# Fitting a minibinder to a Nocardia HEAT repeat protein

How does a binder hold a surface where acidic and basic side chains crowd together among aromatic rings? A charge that suits one neighbor may repel the next, while a greasy group may leave a charge unpaired. This is the problem posed by a HEAT repeat domain-containing protein from Nocardia, faced here by two helices of a 77-residue minibinder.

Target sequence, possibly a single domain: MERNRIREGLNSREWEVRCTAARALGTLLPDREALSDLTALLHDEDTAVQQESAESLSRHGGRAGLAIVLTELGRRAEDSDADYIAYRLRDLQIFEQVPIPCTAREMKAELTVEARAGLDQLEDLFDVDFTA

Starting binder: DDEIEEEERKLRERAEYFIRRLMERFERFLERLAEDSGDGEEFSRLIEKYTPYFLPEIGRFMFKMDERIRRRFERDR

Predicted complex (target, then binder):
Amino acid sequence: MERNRIREGLNSREWEVRCTAARALGTLLPDREALSDLTALLHDEDTAVQQESAESLSRHGGRAGLAIVLTELGRRAEDSDADYIAYRLRDLQIFEQVPIPCTAREMKAELTVEARAGLDQLEDLFDVDFTA
Amino acid sequence: DDEIEEEERKLRERAEYFIRRLMERFERFLERLAEDSGDGEEFSRLIEKYTPYFLPEIGRFMFKMDERIRRRFERDR
Repeated sequence: MERNRIREGLNSREWEVRCTAARALGTLLPDREALSDLTALLHDEDTAVQQESAESLSRHGGRAGLAIVLTELGRRAEDSDADYIAYRLRDLQIFEQVPIPCTAREMKAELTVEARAGLDQLEDLFDVDFTA
Repeated sequence: DDEIEEEERKLRERAEYFIRRLMERFERFLERLAEDSGDGEEFSRLIEKYTPYFLPEIGRFMFKMDERIRRRFERDR
């Protein structure tokens, strides 16, 4: 089964296989189990896997997916590895017109304290429209 | 020494993965610009507009990867 193959990939020792699984989970969104799996992959030990999860959540997870990524960034304010996630989000906006800053501003009042902190970090790095 | 070399290799592999993914995204972007541009002068202007995002980003990431290696050495001294 396609879902069983993806789950098998999530447990792989090989980071490249887990990256492939993270991308495949994005194609299943808004599926609730896929959302949960992608949220866990933001905590993967490998920064490449974290990047692919953040891309899937931001590209295909709607407002909920973006809020999850922003929360992760806010929780990891002192962790320079989180910059891998931040730059992936910038690339999506700049090169593929995924409307991340616009979406984040539209839901700003609904963001938790941690997600708001994540948005502040992105604006610190890239300015409000990711053009810095 | 072997542990430090292994950590450096892992960090380099991730930087190479990041750069590869960025280059793939940039190539698709350039192809779209070429298809959408009305003439070569407009295409060149758009390239000039977006080039500043590309090279500094790579340099910033490579510096961050080097910083992680340096911090590893300091902890292991």

All structures here are models, and all binding outcomes are predictions rather than measurements. Each candidate is built from, and compared with, the incumbent, the best design so far. Mutations are always in the binder, and the partners they touch are the target's.

## 1. E13Y, R21Q, R25W

On helix 1, Glu13 grazes the target's Trp15, Arg21 forms salt bridges with Glu52 and Glu55, and Arg25 pairs with Glu55 and Glu96. What would you anticipate from these mutations?

Result: A large predicted decline, with no reliable pose. Removing both arginines probably leaves the target's glutamates short of partners.

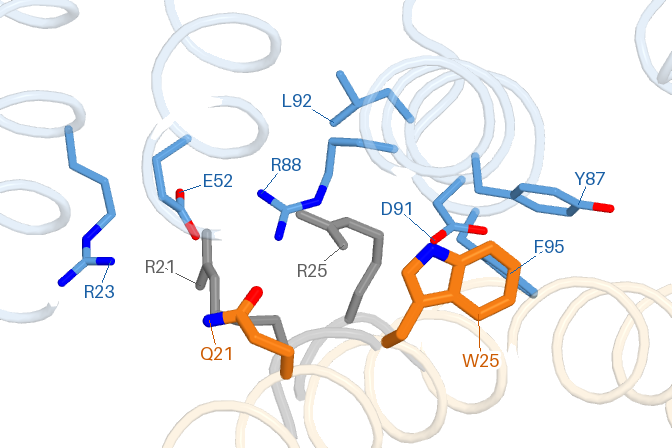
R25W and R21Q, laid onto the earlier pose near the target's Glu52, Asp91 and Phe95, with old side chains gray, new ones orange and target residues blue. Here and below, any dashes link polar atoms that lie close in one sampled model; the text follows the consensus of the predictions, so the two can differ.

## 2. R14L, R25A, F61L, R68A

Besides Arg25, this replaces Arg14, paired with the target's Asp46, and helix 2's Phe61 and Arg68, which meet Tyr84/Tyr87 and Asp81 respectively. Is affinity gained or lost?

Result: Much is predicted to be lost, and the binder finds no settled placement. The missing salt bridges are plausible causes.

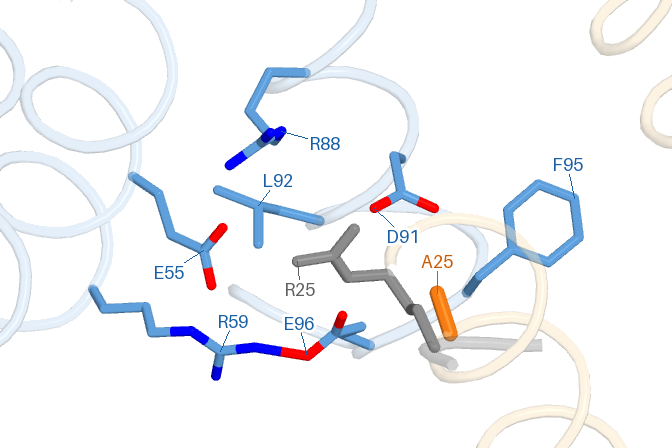
R25A near the target's Glu55, Asp91 and Glu96.

## 3. R14F, R68Y

Arg14 lies against the target's Trp15 and Asp46, and Arg68 against Asp81. Where does this candidate land relative to the incumbent?

Result: Far below it in the predictions, without a dependable pose. Rings can pack, but cannot balance an aspartate's charge.

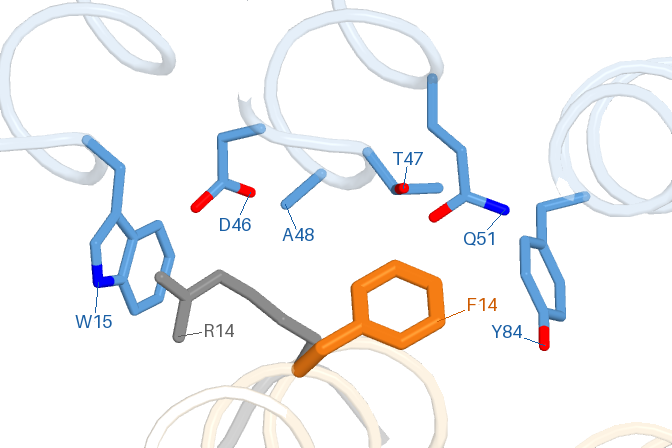
R14F near the target's Trp15 and Asp46.

## 4. R21K, R28F, Y53L, K64L

Arg21 pairs with the target's Glu52 and Glu55, Arg28 with Glu96, and Lys64 with Asp83. Tyr53 rests on Ile94 and hydrogen-bonds to Thr131's backbone. Do these mutations strengthen the hold?

Result: No, predicted binding weakens and the pose is uncertain. Lost polar contacts may be responsible, though no mutation can be singled out.

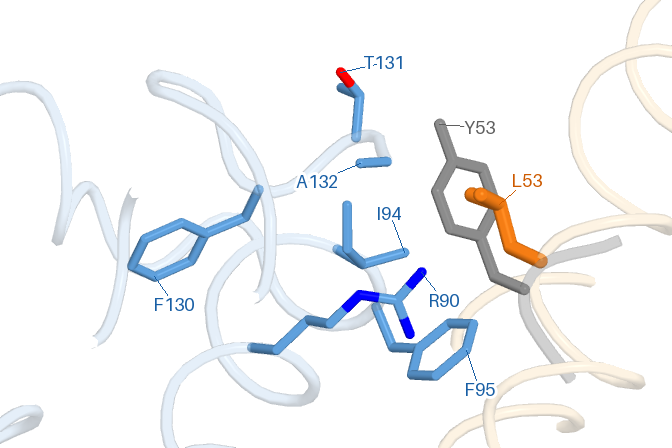
Y53L near the target's Arg90, Ile94 and Thr131.

## 5. E13P, R14Y, F29N, F61N

Glu13 and Arg14 sit by the target's Trp15, Phe29 meets Phe95, and Phe61 meets Tyr84 and Tyr87. Is binding lost?

Result: Yes, it is predicted to decline, and no clear pose emerges. Proline may disturb helix 1, while the asparagines offer little hydrophobic surface.

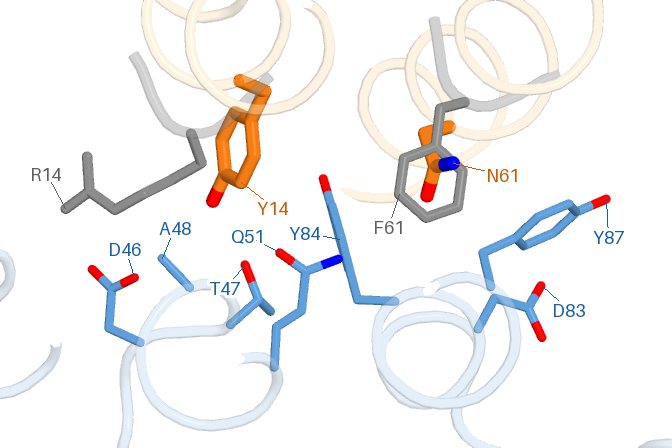
R14Y and F61N, laid onto the earlier pose near the target's Asp46, Tyr84 and Tyr87.

## 6. R14Y, R25L, Y50Q, M65R

Arg14 and Arg25 pair with target acids, Tyr50 covers Ile94, and Met65 touches Tyr84. Does this set raise, lower or preserve binding?

Result: It sharply lowers predicted binding, leaving the placement unresolved. Charge pairing and packing may both suffer.

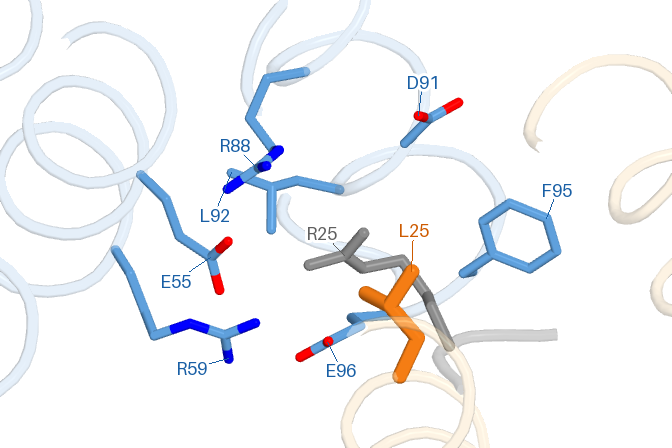
R25L near the target's Glu55, Phe95 and Glu96.

## 7. R25P, E57F, R68E

Arg25 pairs with the target's Glu55 and Glu96, Glu57 with Arg90, and Arg68 with Asp81. What outcome would you expect?

Result: A predicted decline, with no trustworthy pose. Proline could kink helix 1, and Glu68 would bring like charge toward the target's Asp81.

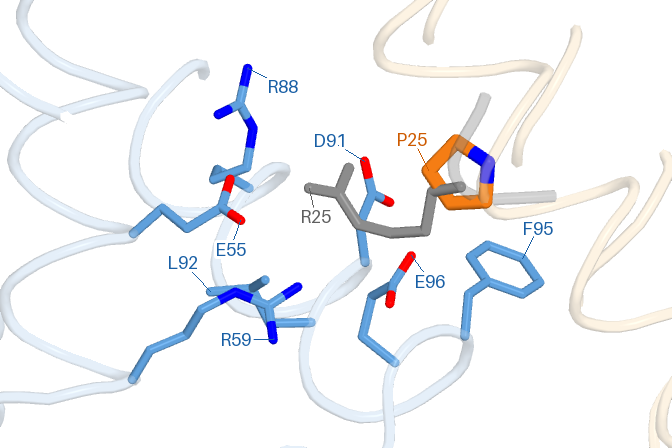
R25P near the target's Glu55, Asp91 and Glu96.

## 8. E13K, F18L, R60F

Glu13 brushes the target's Trp15, and Phe18 skims Gln51 and Asp91. Arg60 lies against Tyr87 and hydrogen-bonds to it. Does the candidate gain or lose affinity?

Result: It gains greatly in predicted affinity and becomes the incumbent. Lys13 pairs with the target's Glu16, Leu18 nestles against Ala48 and Tyr84, and Phe60 spreads across Asp83, Tyr84 and Tyr87. The binder's Lys64 shifts from Asp83 to Ser80 and Asp81. Better packing around the target's tyrosines is a likely explanation, although the mutations are not tested separately.

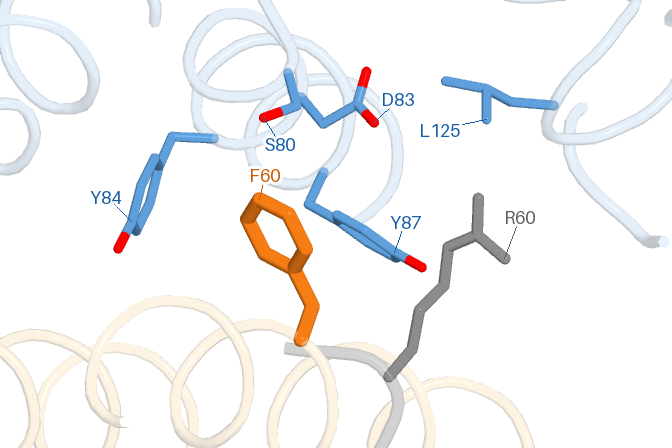
R60F near the target's Asp83, Tyr84 and Tyr87.

## 9. R32I, F61V

Arg32 hydrogen-bonds to the backbone of the target's Phe95, and Phe61 now rests on Tyr84. Where does this candidate rank?

Result: About level in predicted binding, so the incumbent stays. Ile32 makes no lasting contact and Val61 only brushes Tyr84, suggesting that neither original contact is essential here.

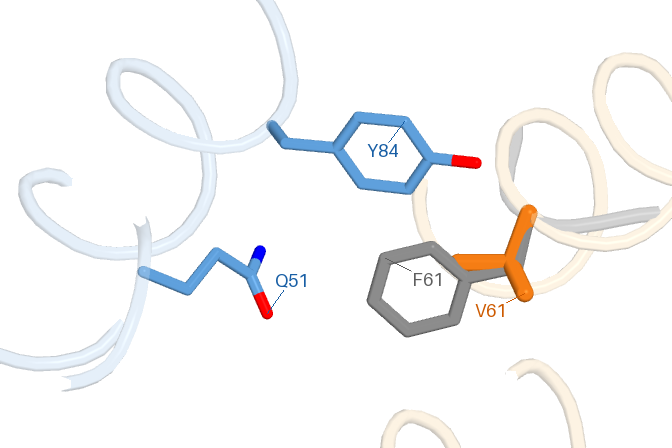
F61V near the target's Gln51 and Tyr84.

## 10. L18V, R25L

Leu18 packs against the target's Ala48 and Tyr84, while Arg25 bridges Glu55 and Glu96. Does the grip tighten?

Result: No, it is predicted to loosen greatly. Val18 loses steady contact, and Leu25 touches only Asp91. Shorter reach at one position and lost charge at the other could both contribute.

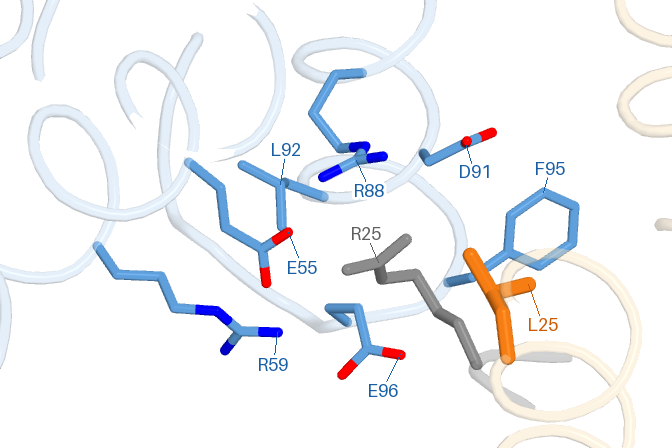
R25L near the target's Glu55, Asp91 and Glu96.

## 11. Y17F, R21L, R32H, E57W

Tyr17 hydrogen-bonds to the target's Arg23 and Glu52, Arg21 pairs with Glu52 and Glu55, Arg32 reaches Phe95's backbone, and Glu57 touches Tyr87. Is binding lost?

Result: Yes, the predicted drop is steep and the pose unreliable. Removing both the hydroxyl at 17 and the charge at 21 may strand the target's Glu52.

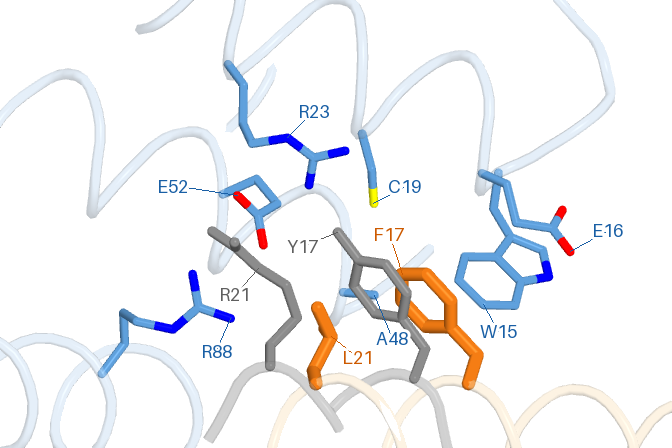
Y17F and R21L near the target's Trp15, Arg23 and Glu52.

## 12. F29Y, E57I

Phe29 contacts the target's Phe95, and Glu57 lies on Tyr87 near the like-charged Asp91. Does binding rise, fall or hold?

Result: It falls far in the prediction. Tyr29 and Ile57 keep the same packing partners, so their contacts do not explain the drop. The binder's Arg25 does lose its hold on Glu96 and Phe95, which may contribute.

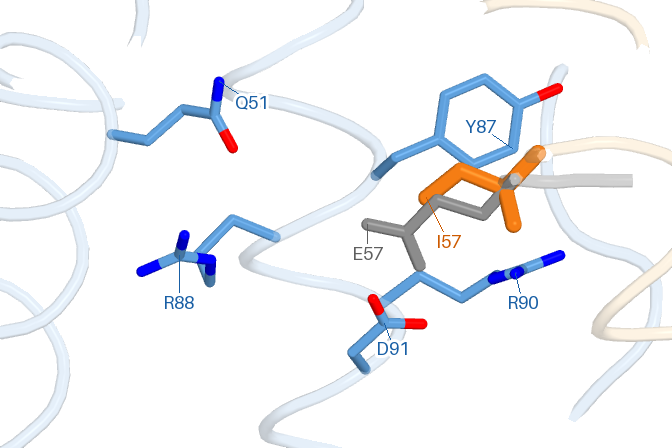
E57I near the target's Tyr87, Arg90 and Asp91.

## 13. K49Y, P56D

On helix 2, Lys49 has no regular partner and Pro56 just grazes the target's Tyr87. What would you anticipate?

Result: A predicted improvement, giving a new incumbent. Tyr49 still makes no steady contact, but Asp56 hydrogen-bonds to the target's Tyr87 and pairs with Arg90. Those contacts are the likelier cause, and removing proline may also steady the helix.

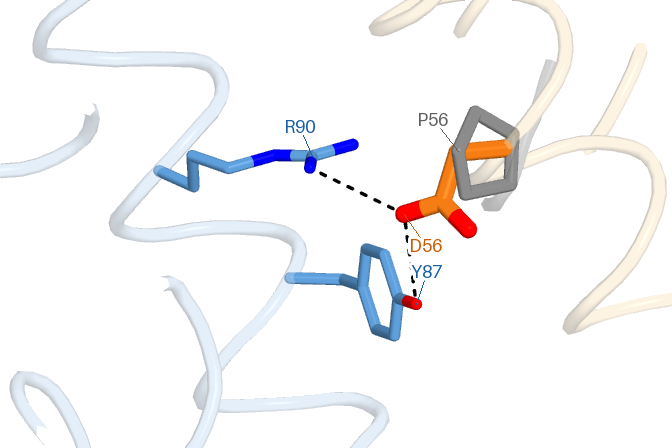
P56D near the target's Tyr87 and Arg90.

## 14. K13E, R25K, Y53H, E57G

Lys13 now only skims the target's Trp15, and Arg25 pairs with Asp91. Tyr53 covers Arg90, Ile94 and Phe95, while Glu57 touches Tyr87. Is affinity gained or lost?

Result: Neither; predicted affinity is roughly conserved, and the incumbent stays. Lys25 pairs with the target's Glu55 and Glu96, and His53 still meets Ile94, while Glu13 and Gly57 make only glancing contact. Keeping a positive charge at 25 may be what distinguishes this from earlier substitutions there.

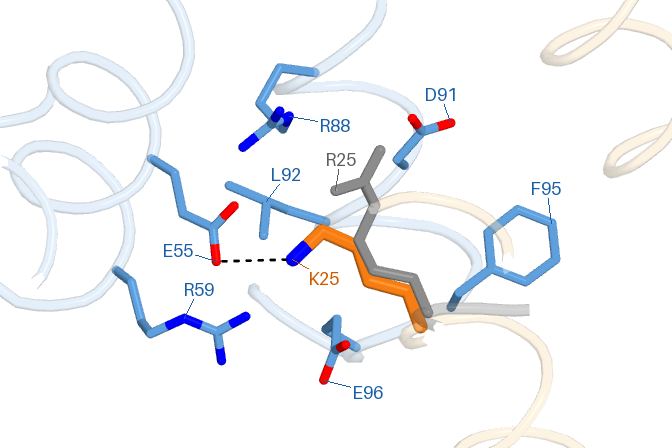
R25K near the target's Glu55, Asp91 and Glu96.

## 15. Y17K, F54T, F61P

Tyr17 packs against the target's Trp15, Cys19 and Ala48 and bonds to Arg23 and Glu52. Phe54 brushes Phe95, and Phe61 meets Tyr84. Where does this candidate land?

Result: Far below the incumbent in predicted binding, with no convincing pose. Lysine cannot reproduce tyrosine's ring, and proline may distort helix 2.

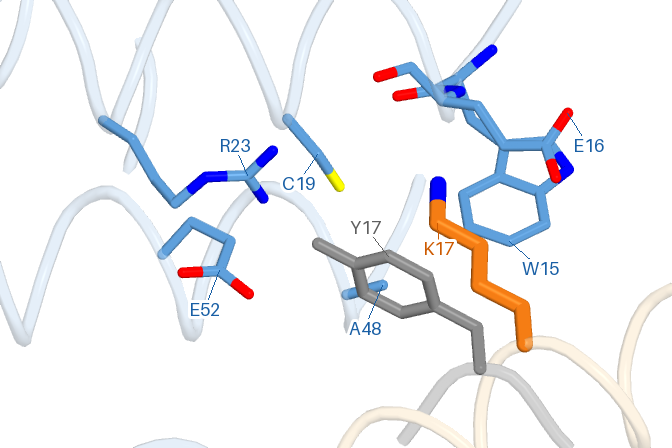
Y17K, laid onto the earlier pose near the target's Trp15, Arg23 and Glu52.

## 16. F26Y, F61R, K64M, R68K

Phe26 touches the target's Phe95, Phe61 touches Tyr84, and Lys64 engages Ser80, Asp81 and Tyr84. Arg68 now lacks a steady partner. Do these mutations strengthen the hold?

Result: Yes, predicted binding improves, and all four are kept. Tyr26 stays on the target's Phe95, and Arg61 pairs with Asp91 despite nearby Arg88. Met64 packs against Ser80 and Tyr84, while Lys68 takes over the Asp81 salt bridge and also leans on Tyr84. The gain may come from adding charge pairing while keeping that ring covered.

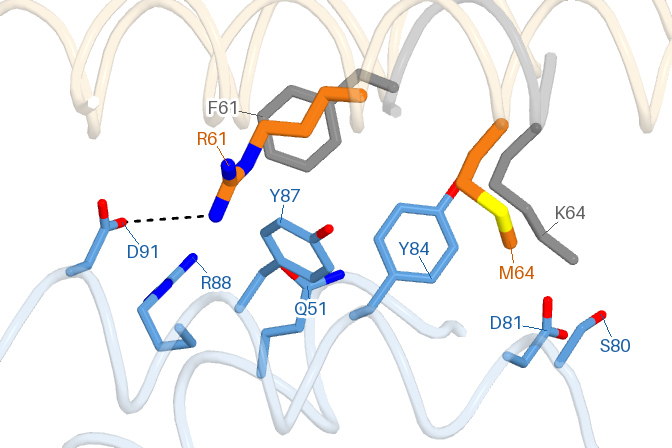
K64M and F61R near the target's Ser80, Tyr84 and Asp91.

## What this target wants

The best design is candidate 16, which carries E13K, F18L, R60F, K49Y, P56D, F26Y, F61R, K64M and R68K. Its predicted binding is far better than the starting binder's, and its interface is modeled with confidence.

Final binder: DDEIEEEERKLRKRAEYLIRRLMERYERFLERLAEDSGDGEEFSRLIEYYTPYFLDEIGFRMFMMDEKIRRRFERDR

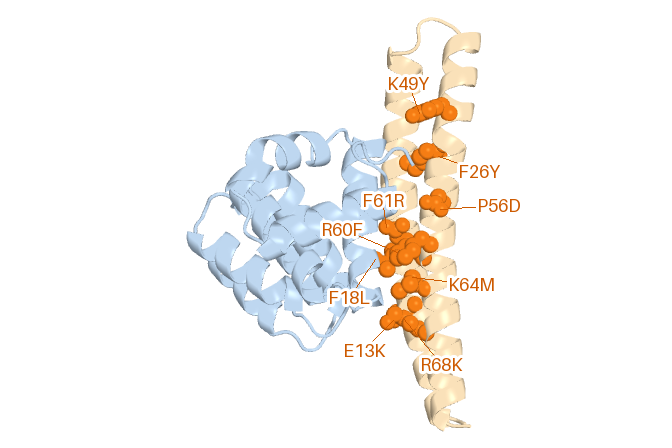
The whole final complex, with the target pale blue, the binder pale orange and side chains that differ from the start as orange spheres.

On helix 1, the predictions favor positive side chains at 14, 21 and 25, facing the target's Asp46, Glu52, Glu55, Asp91 and Glu96. They favor tyrosine at 17 for both packing and hydrogen bonding, leucine at 18 against Ala48 and Tyr84, and hydrophobic or aromatic groups at 22, 26 and 29 around Phe95.

On helix 2, they favor rings at 50 and 53 by the target's Ile94, an acid at 56 for Arg90, phenylalanine at 60 and methionine at 64 over Tyr84, and positive groups at 61 and 68 for Asp91 and Asp81. Binder positions 13 and 32 appear more forgiving.

Because mutations always come in groups, these assignments remain inferences. The predictions argue against stripping helix 1 of its positive charges at the interface, replacing Tyr17, shortening Leu18, putting bulky hydrophobic groups at 57, or introducing proline into either helix.